Student: The target is a type II toxin-antitoxin system RelE/ParE family toxin from Streptosporangiales.

Target sequence: MEQATEYLLGLATARSKRKRRQAFDVAILLEELGATGVLENPLQHRQLEGELWELKTTELRLPYYELMDAEHGRIARITHVFEKAKGKTAEGKIPRAHIRRGLAIIEEDRKC

Starting nanobody, numbered sequentially: EVQLVESGGGLVQPGGSLRLSCAASGSITGYLSMAWYRQAPGKGRELVAGINLAGPTNYADSVKGRFTISRDNAKNTLYLQMNSLRPEDTAVYYCAFRPLGYIYFGGYGYWGQGTLVTVSS

Predicted structure:
């Protein structure tokens, strides 16, 4: 199941303007990465743990890792997408569950 | 993962029309963007028209009002309708798809083999 694709398509087709703006922000970020191959702004990405990194928009986080494809070269594989934590909890920290989920997806991808 | 095959190119007189097709080997609904590029002799590839998940269709200034990009999700096909063709439109036309769940650095990831369009008297 391609959870990142399903999530993003759901945002893009949502009735909510907020959700469609979330999809718009991600689409611009991903289009820029695909067009240039470079993210210059450290606010757009950071390392989480081991091979796992994350891309960031205002409201969303997109954990990813890099791999090499025989036909297509370097790829950023987005493992999943989630909303940035809201409220008064520890701001700026990624929930450990999302790190575990990202690392588990990397492991599962490699068993194939 | 997806294979793309263009068709519909050929020789046409100035003022004529052609419709290009880009057949995909699987569903086209899971892509961030889909586009037509062209490459004229001695030039680099240039964007002609694109569909992007985030916004409306976009066109190169040189083809606005003459070309129309569209897609048919049921047939897994991207189209380029080219009207009022000019000699300057002579090029090999390529379709390109950018996936949504993963990003190829500095590229679209999937390209067709190209179809030649020649506009000549």
């Amino acid at each position: 199941m391609e959870q990142a694709t399903e999530y993003l398509l759901g945002l893009a087709t949502a009735r909510s303007k907020r959700k469609r703006r979330q999809a718009f922000d991600v689409a611009i970020l991903l289009e820029e990465l695909g067009a240039t191959g470079v993210l210059e702004n450290p606010l757009q990405h950071r390392q989480l743990e081991g091979e796992l990194w994350e891309l960031k928009t205002t409201e969303l986080r997109l954990p990813y890792y890099e791999l090499m494809d025989a036909e297509h070269g370097r790829i950023a594989r987005i493992t999943h997408v989630f909303e940035k934590a809201k409220g008064k909890t520890a701001e700026g920290k990624i929930p450990r569950a999302h790190i575990r989920r990202g690392l588990a997806i990397i492991e599962e991808d490699r068993k194939c | 993962e997806v294979q793309l095959v263009e068709s519909g190119g050929g020789l046409v007189q100035p003022g004529g029309s052609l419709r290009l097709s880009c057949a995909a080997s699987g569903s086209i609904t899971g892509y961030l963007s889909m586009a037509w590029y062209r490459q004229a002799p001695g030039k680099g590839r240039e964007l002609v028209a694109g569909i992007n998940l985030a916004g409306p269709t976009n066109y190169a200034d040189s083809v606005k009002g003459r070309f129309t990009i569209s897609r048919d999700n049921a047939k897994n096909t991207l189209y380029l309708q080219m009207n009022s063709l000019r000699p300057e439109d002579t090029a090999v036309y390529y379709c390109a798809f950018r996936p949504l769940g993963y990003i190829y650095f500095g590229g679209y990831g999937y390209w067709g083999q190209g179809t030649l369009v020649t506009v000549s008297s």

All structures and binding effects here are computed estimates, untested by experiment.

Is the binder's Phe105 to Tyr variant worth synthesizing for tighter binding?

Tutor: Yes, the prediction suggests so. This CDR3 ring lies against the target's Leu33, Gly37, Glu66, Arg74 and Ala76. Tyrosine keeps those contacts, gives up Ile75 and adds a hydrogen bond to Glu66, which probably explains the gain. This becomes the parent sequence.

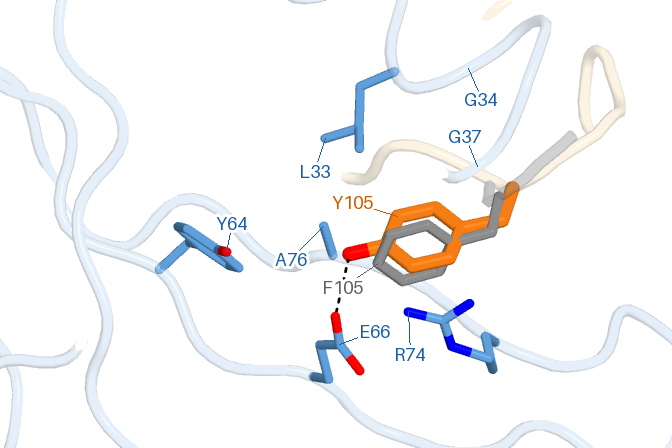
Phe105 to Tyr near the target's Leu33, Glu66 and Arg74, with the old side chain gray, the new one orange and target residues blue. Here and below, any dashes link polar atoms that lie close in one sampled model; the discussion ignores those that don't recur across predictions.

Student: Does Leu53 to Met improve binding, or is it a liability?

Tutor: Neither; it is predicted to be about neutral. This CDR2 side chain still touches the target's Leu8 and trades Ala12 for Ala23 and Ala27, apparently one hydrophobic fit for another. The parent sequence keeps leucine.

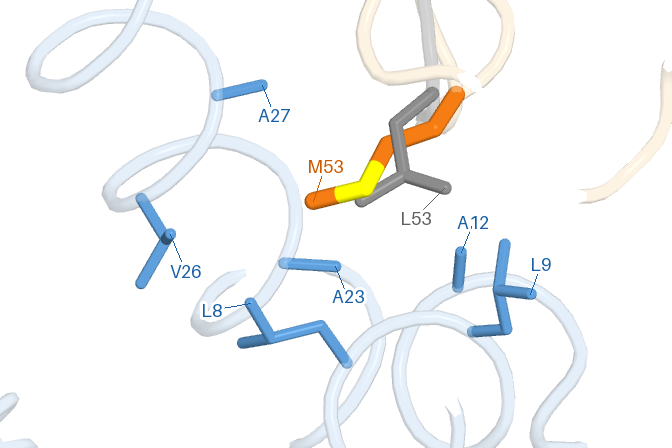
Leu53 to Met among the target's Leu8, Ala12, Ala23 and Ala27.

Student: Briefly: Ala54 to Val with Pro56 to Arg, and binding?

Tutor: Together they improve predicted binding. In CDR2, valine keeps alanine's contact with the target's Phe24 and adds Ala23, while arginine rests against Phe24, which proline only grazes. Fuller coverage of that ring may outweigh the polar bonds that binder Ser33 and Arg98 lose with target Glu31. Neither edit can be credited alone, and both join the parent sequence.

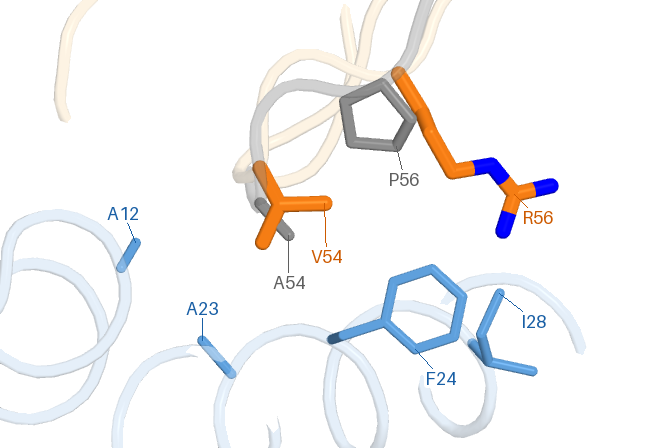
Ala54 to Val and Pro56 to Arg beside the target's Ala23 and Phe24.

Student: If we introduce Leu32 to Gly, Tyr102 to Arg and Gly106 to Glu, should we expect improvement?

Tutor: No, expect a steep decline. Glycine abandons the CDR1 leucine's contacts with the target's Ala27, Leu30 and Glu31. Arg102 forms a salt bridge with target Glu2, but puts positive charge near target Arg77, to which tyrosine hydrogen-bonds. Glu106 loses the backbone bond to target Gly34. Any of these could contribute.

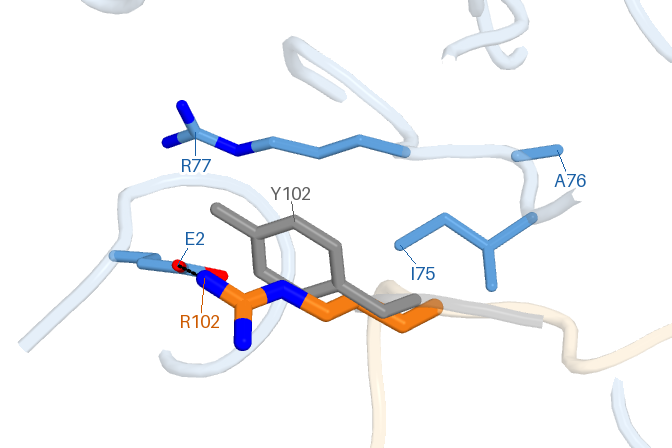
Tyr102 to Arg near the target's Glu2, Ile75 and Arg77.

Student: Does combining Leu32 to Trp, Asn52 to Lys and Ile103 to Leu weaken binding?

Tutor: Yes, greatly, in the prediction. Trp32 retains only the target's Ala27, and Leu103 holds target Leu33 but loses Leu30. Lys52 replaces a hydrogen bond to target Glu31 with a salt bridge. Lost hydrophobic contact may outweigh that pairing, though the edits cannot be separated.

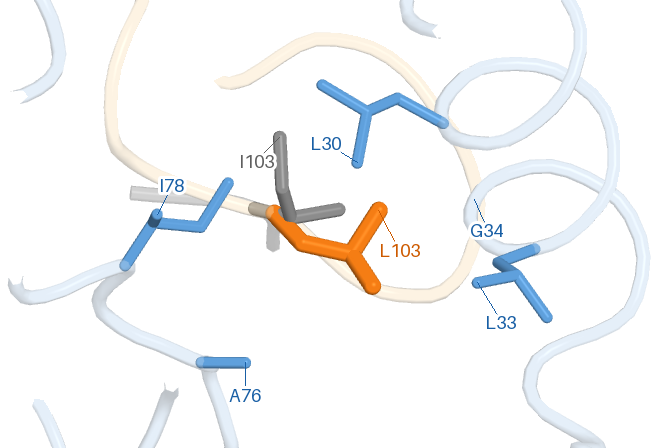
Ile103 to Leu near the target's Leu30, Leu33 and Ala76.

Student: What do Arg56 to Ile, Ile103 to Val and Tyr105 to Pro do to binding?

Tutor: They sharply weaken predicted binding. Ile56 keeps the target's Phe24 and adds Arg20, while the shorter Val103 loses target Leu33. Pro105 only skims the surface, without tyrosine's bonds to target Glu66 and Arg74. Proline has no backbone NH to donate, making it a plausible but unproven culprit.

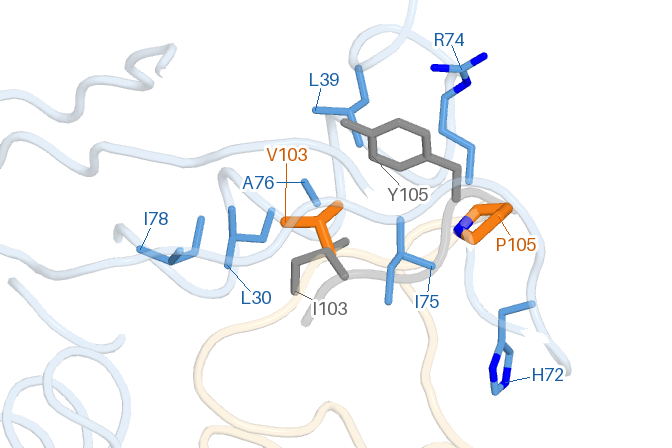
Tyr105 to Pro and Ile103 to Val near the target's Leu30, Arg74, Ile75 and Ala76.

Student: Is a design with Tyr102 to His, Ile103 to Met and Gly109 to Phe worth making?

Tutor: No, it is predicted to bind far worse. His102 hydrogen-bonds to the target's Glu2 instead of Arg77, and Met103 loses target Leu33. Phe109 touches target His72 but forfeits glycine's backbone bond to it. Together they may disturb how CDR3 sits.

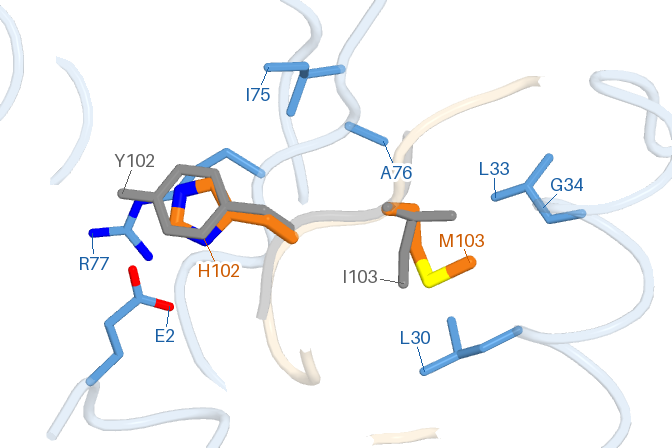
Ile103 to Met and Tyr102 to His near the target's Glu2, Leu30, Leu33 and Arg77.

Student: Is Leu32 to Phe with Asn52 to Tyr an improvement or a liability?

Tutor: A serious predicted liability. Phe32 gains the target's Leu8 and Val26 but leaves Glu31. Tyr52 keeps a hydrogen bond to Glu31 and spreads over target Phe24, Ala27 and Ile28. Meanwhile, binder Tyr102 and Tyr105 lose their bonds to target Arg77 and Arg74, respectively, so the added bulk may displace CDR3.

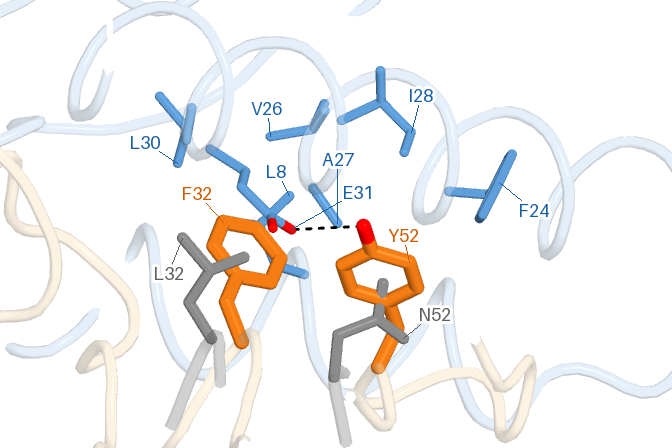
Leu32 to Phe and Asn52 to Tyr along the target's Phe24, Ala27, Leu30 and Glu31.

Student: And Arg98 to Gln with Ile103 to Trp, in brief?

Tutor: They badly impair modeled binding. Gln98 loses arginine's contact with the target's Gly34. Trp103 reaches further, to residues including target Leu55, Tyr64 and Ile78, but binder Tyr102 and Gly106 lose their hydrogen bonds to the target. The large ring may gain its contacts at its neighbors' expense.

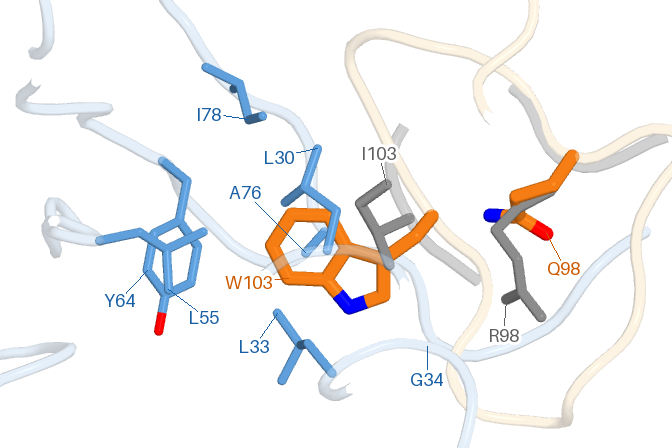
Ile103 to Trp and Arg98 to Gln, with the target's Leu30, Gly34, Leu55 and Tyr64.

Student: Should we expect improvement from Asn52 to Tyr alone?

Tutor: No, expect a large decline. The ring lies against the target's Phe24, Ala27 and Glu31 without asparagine's hydrogen bond. Binder Leu32 also loses Glu31, and Tyr105 loses its backbone bond to target Arg74. Since tyrosine keeps the Glu31 bond in the poorly faring design with Phe32, bulk may matter too.

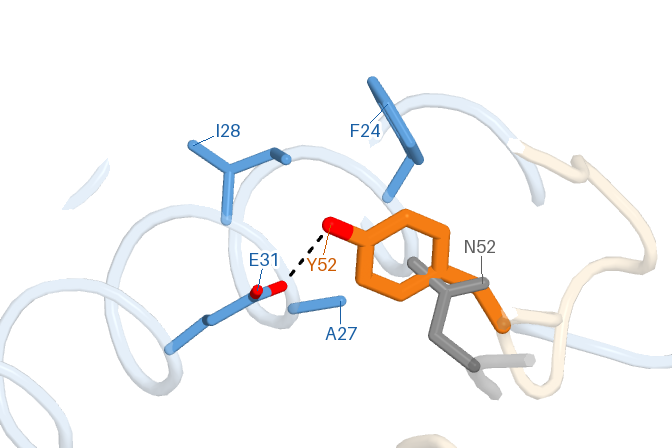
Asn52 to Tyr beside the target's Phe24, Ala27 and Glu31.

Student: Do Thr29 to Val, Gly30 to Asn and Gly101 to Leu weaken binding?

Tutor: No, they strengthen it in the prediction. In CDR1, Val29 settles against the target's Leu9, which threonine only brushes, while Asn30, like glycine, hardly reaches target Thr5. In CDR3, Leu101 preserves the backbone bond to target Ile78 and adds contact with Glu2, Ala4 and Ile78. The new nonpolar contacts plausibly help, though no edit is isolated. All three enter the parent sequence.

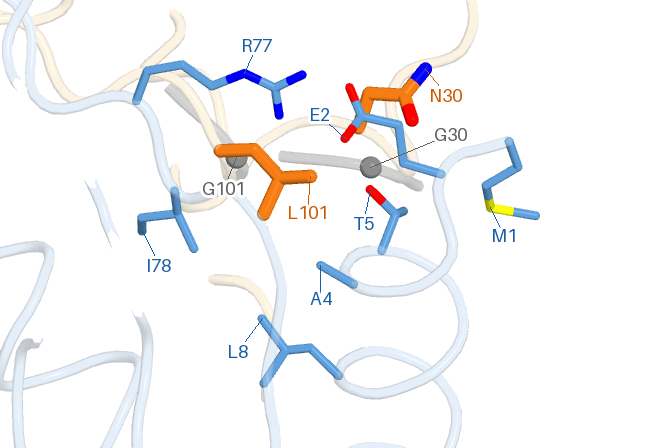
Gly101 to Leu and Gly30 to Asn near the target's Glu2, Ala4, Thr5 and Ile78.

Student: What does Leu32 to Phe do by itself?

Tutor: It greatly weakens predicted binding. The ring still touches the target's Leu30 and Glu31 but loses Ala27. That small change hardly explains so large a drop, though leucine's branched shape may suit this helix better than a flat ring.

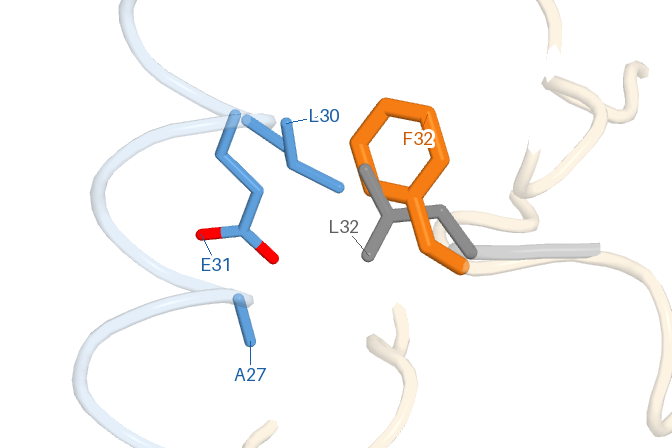
Leu32 to Phe beside the target's Ala27, Leu30 and Glu31.

Student: Is Leu32 to Phe with Asn52 to Tyr worth synthesizing on this parent sequence?

Tutor: No, predicted binding is far worse. Phe32 has no lasting target contact, and Tyr52 touches target Glu31 without a hydrogen bond. Binder Val29 also leaves target Leu9, and Tyr102 loses its bond to target Arg77, suggesting a disturbance beyond the edited sites.

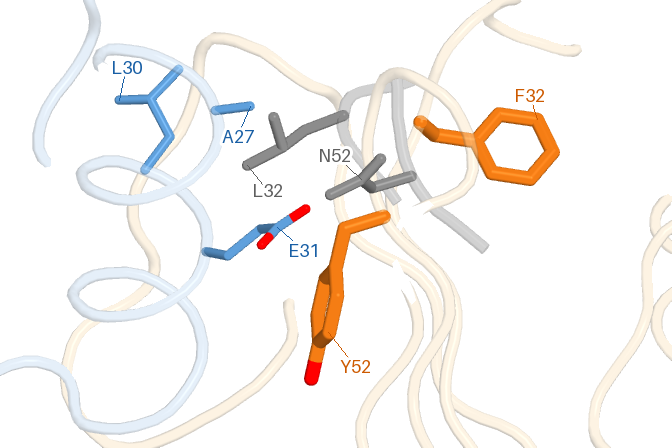
Asn52 to Tyr and Leu32 to Phe near the target's Ala27, Leu30 and Glu31.

Student: Does Leu101 to Trp help, or is it a liability?

Tutor: It is a predicted liability. Tryptophan keeps the target's Ala4 and Ile78, trades Glu2 for Met1 and adds a hydrogen bond to Thr5. These contacts do not explain the decline; the ring may simply be harder to accommodate.

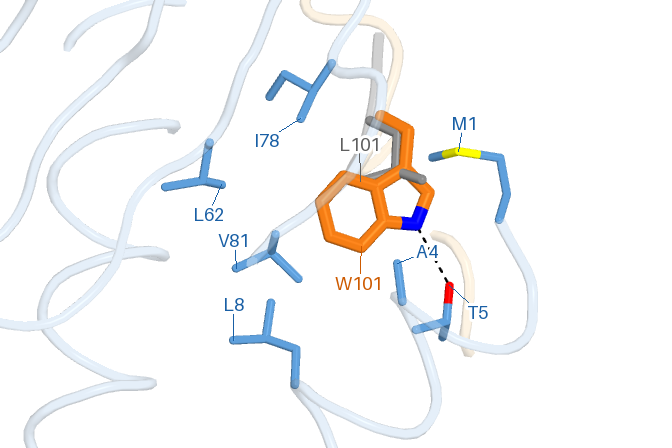
Leu101 to Trp near the target's Met1, Ala4, Thr5 and Ile78.

Student: Briefly: Asn52 to Tyr alone on this parent sequence?

Tutor: It impairs predicted binding. Tyrosine touches the target's Glu31 but loses the hydrogen bond. Binder Ser33 and Arg98 regain their polar bonds to Glu31, perhaps softening the loss, yet compact asparagine still appears to fit better.

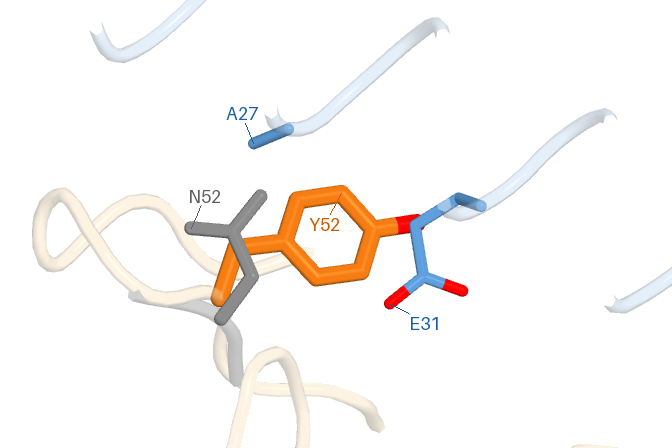
Asn52 to Tyr next to the target's Ala27 and Glu31.

Student: If we introduce Leu100 to Trp, should the binder improve?

Tutor: No, expect a major decline. Tryptophan keeps leucine's contacts with the target's Thr5 and Leu8 and adds Ala4, Leu30 and Val81, while binder Leu101 loses Ala4. Crowding is possible, but the contacts do not account for so large a loss.

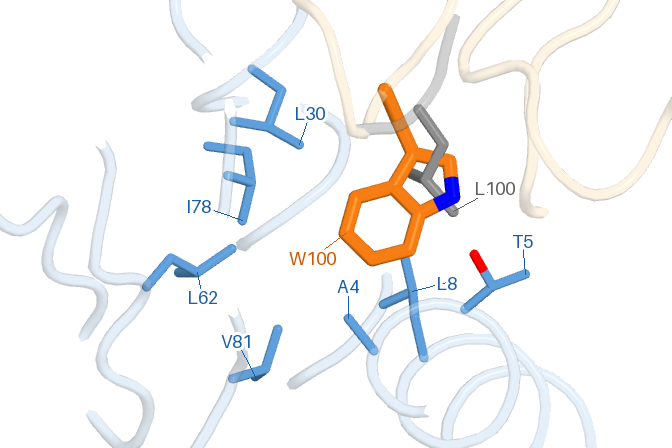
Leu100 to Trp among the target's Ala4, Thr5, Leu8, Leu30 and Val81.

Student: Does Ser33 to Arg with Leu101 to Glu weaken binding?

Tutor: Yes, severely, according to the prediction. Arg33 forms a salt bridge with the target's Glu31, which serine scarcely reaches. Glu101 hydrogen-bonds to target Thr5 and keeps the backbone bond to Ile78, but loses leucine's side-chain contacts with Glu2, Ala4 and Ile78. A charge on that largely nonpolar patch may be costly, though either edit could be responsible.

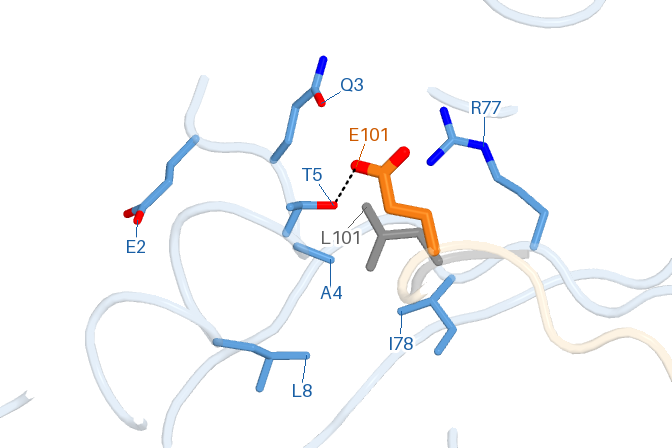
Leu101 to Glu near the target's Glu2, Ala4, Thr5 and Ile78.

Student: Which design is best overall?

Tutor: The parent sequence carrying Thr29 to Val, Gly30 to Asn, Ala54 to Val, Pro56 to Arg, Gly101 to Leu and Phe105 to Tyr. It is predicted to bind far better than the start, with a confidently modeled interface.

Final sequence: EVQLVESGGGLVQPGGSLRLSCAASGSIVNYLSMAWYRQAPGKGRELVAGINLVGRTNYADSVKGRFTISRDNAKNTLYLQMNSLRPEDTAVYYCAFRPLLYIYYGGYGYWGQGTLVTVSS

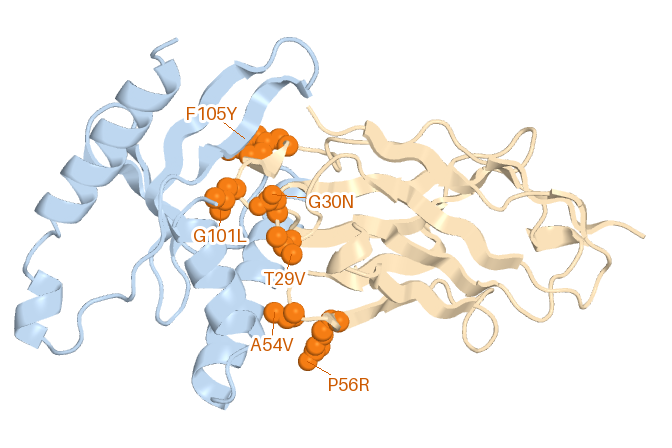
The final complex, with the target pale blue, the binder pale orange and side chains that differ from the start as orange spheres.

Student: What does this target want from a binder?

Tutor: The predictions favor a CDR3 whose backbone bonds to the target's Ile78, Ala76, Arg74 and Gly34, through binder positions 101, 103, 105, 106 and 107. They favor Tyr105 reaching target Glu66, Tyr102 beside target Arg77, and compact, polar Asn52 at target Glu31.

Elsewhere, they favor medium-sized aliphatic side chains: binder Leu32 and Ile103 around target Leu30, and Leu100 and Leu101 against the target's first helix. The best design also covers target Leu9 with Val29, and Phe24 with Val54 and Arg56. Binder position 53 tolerates leucine or methionine.

The predictions disfavor Phe32, Tyr52, Trp100 and Trp101 in the binder, each even on its own. Replacing Ile103 or introducing Pro105 or Glu101 also looks risky, though that evidence comes only from combined edits. Extra contacts or a new salt bridge do not reliably improve predicted binding, especially when existing contacts are lost.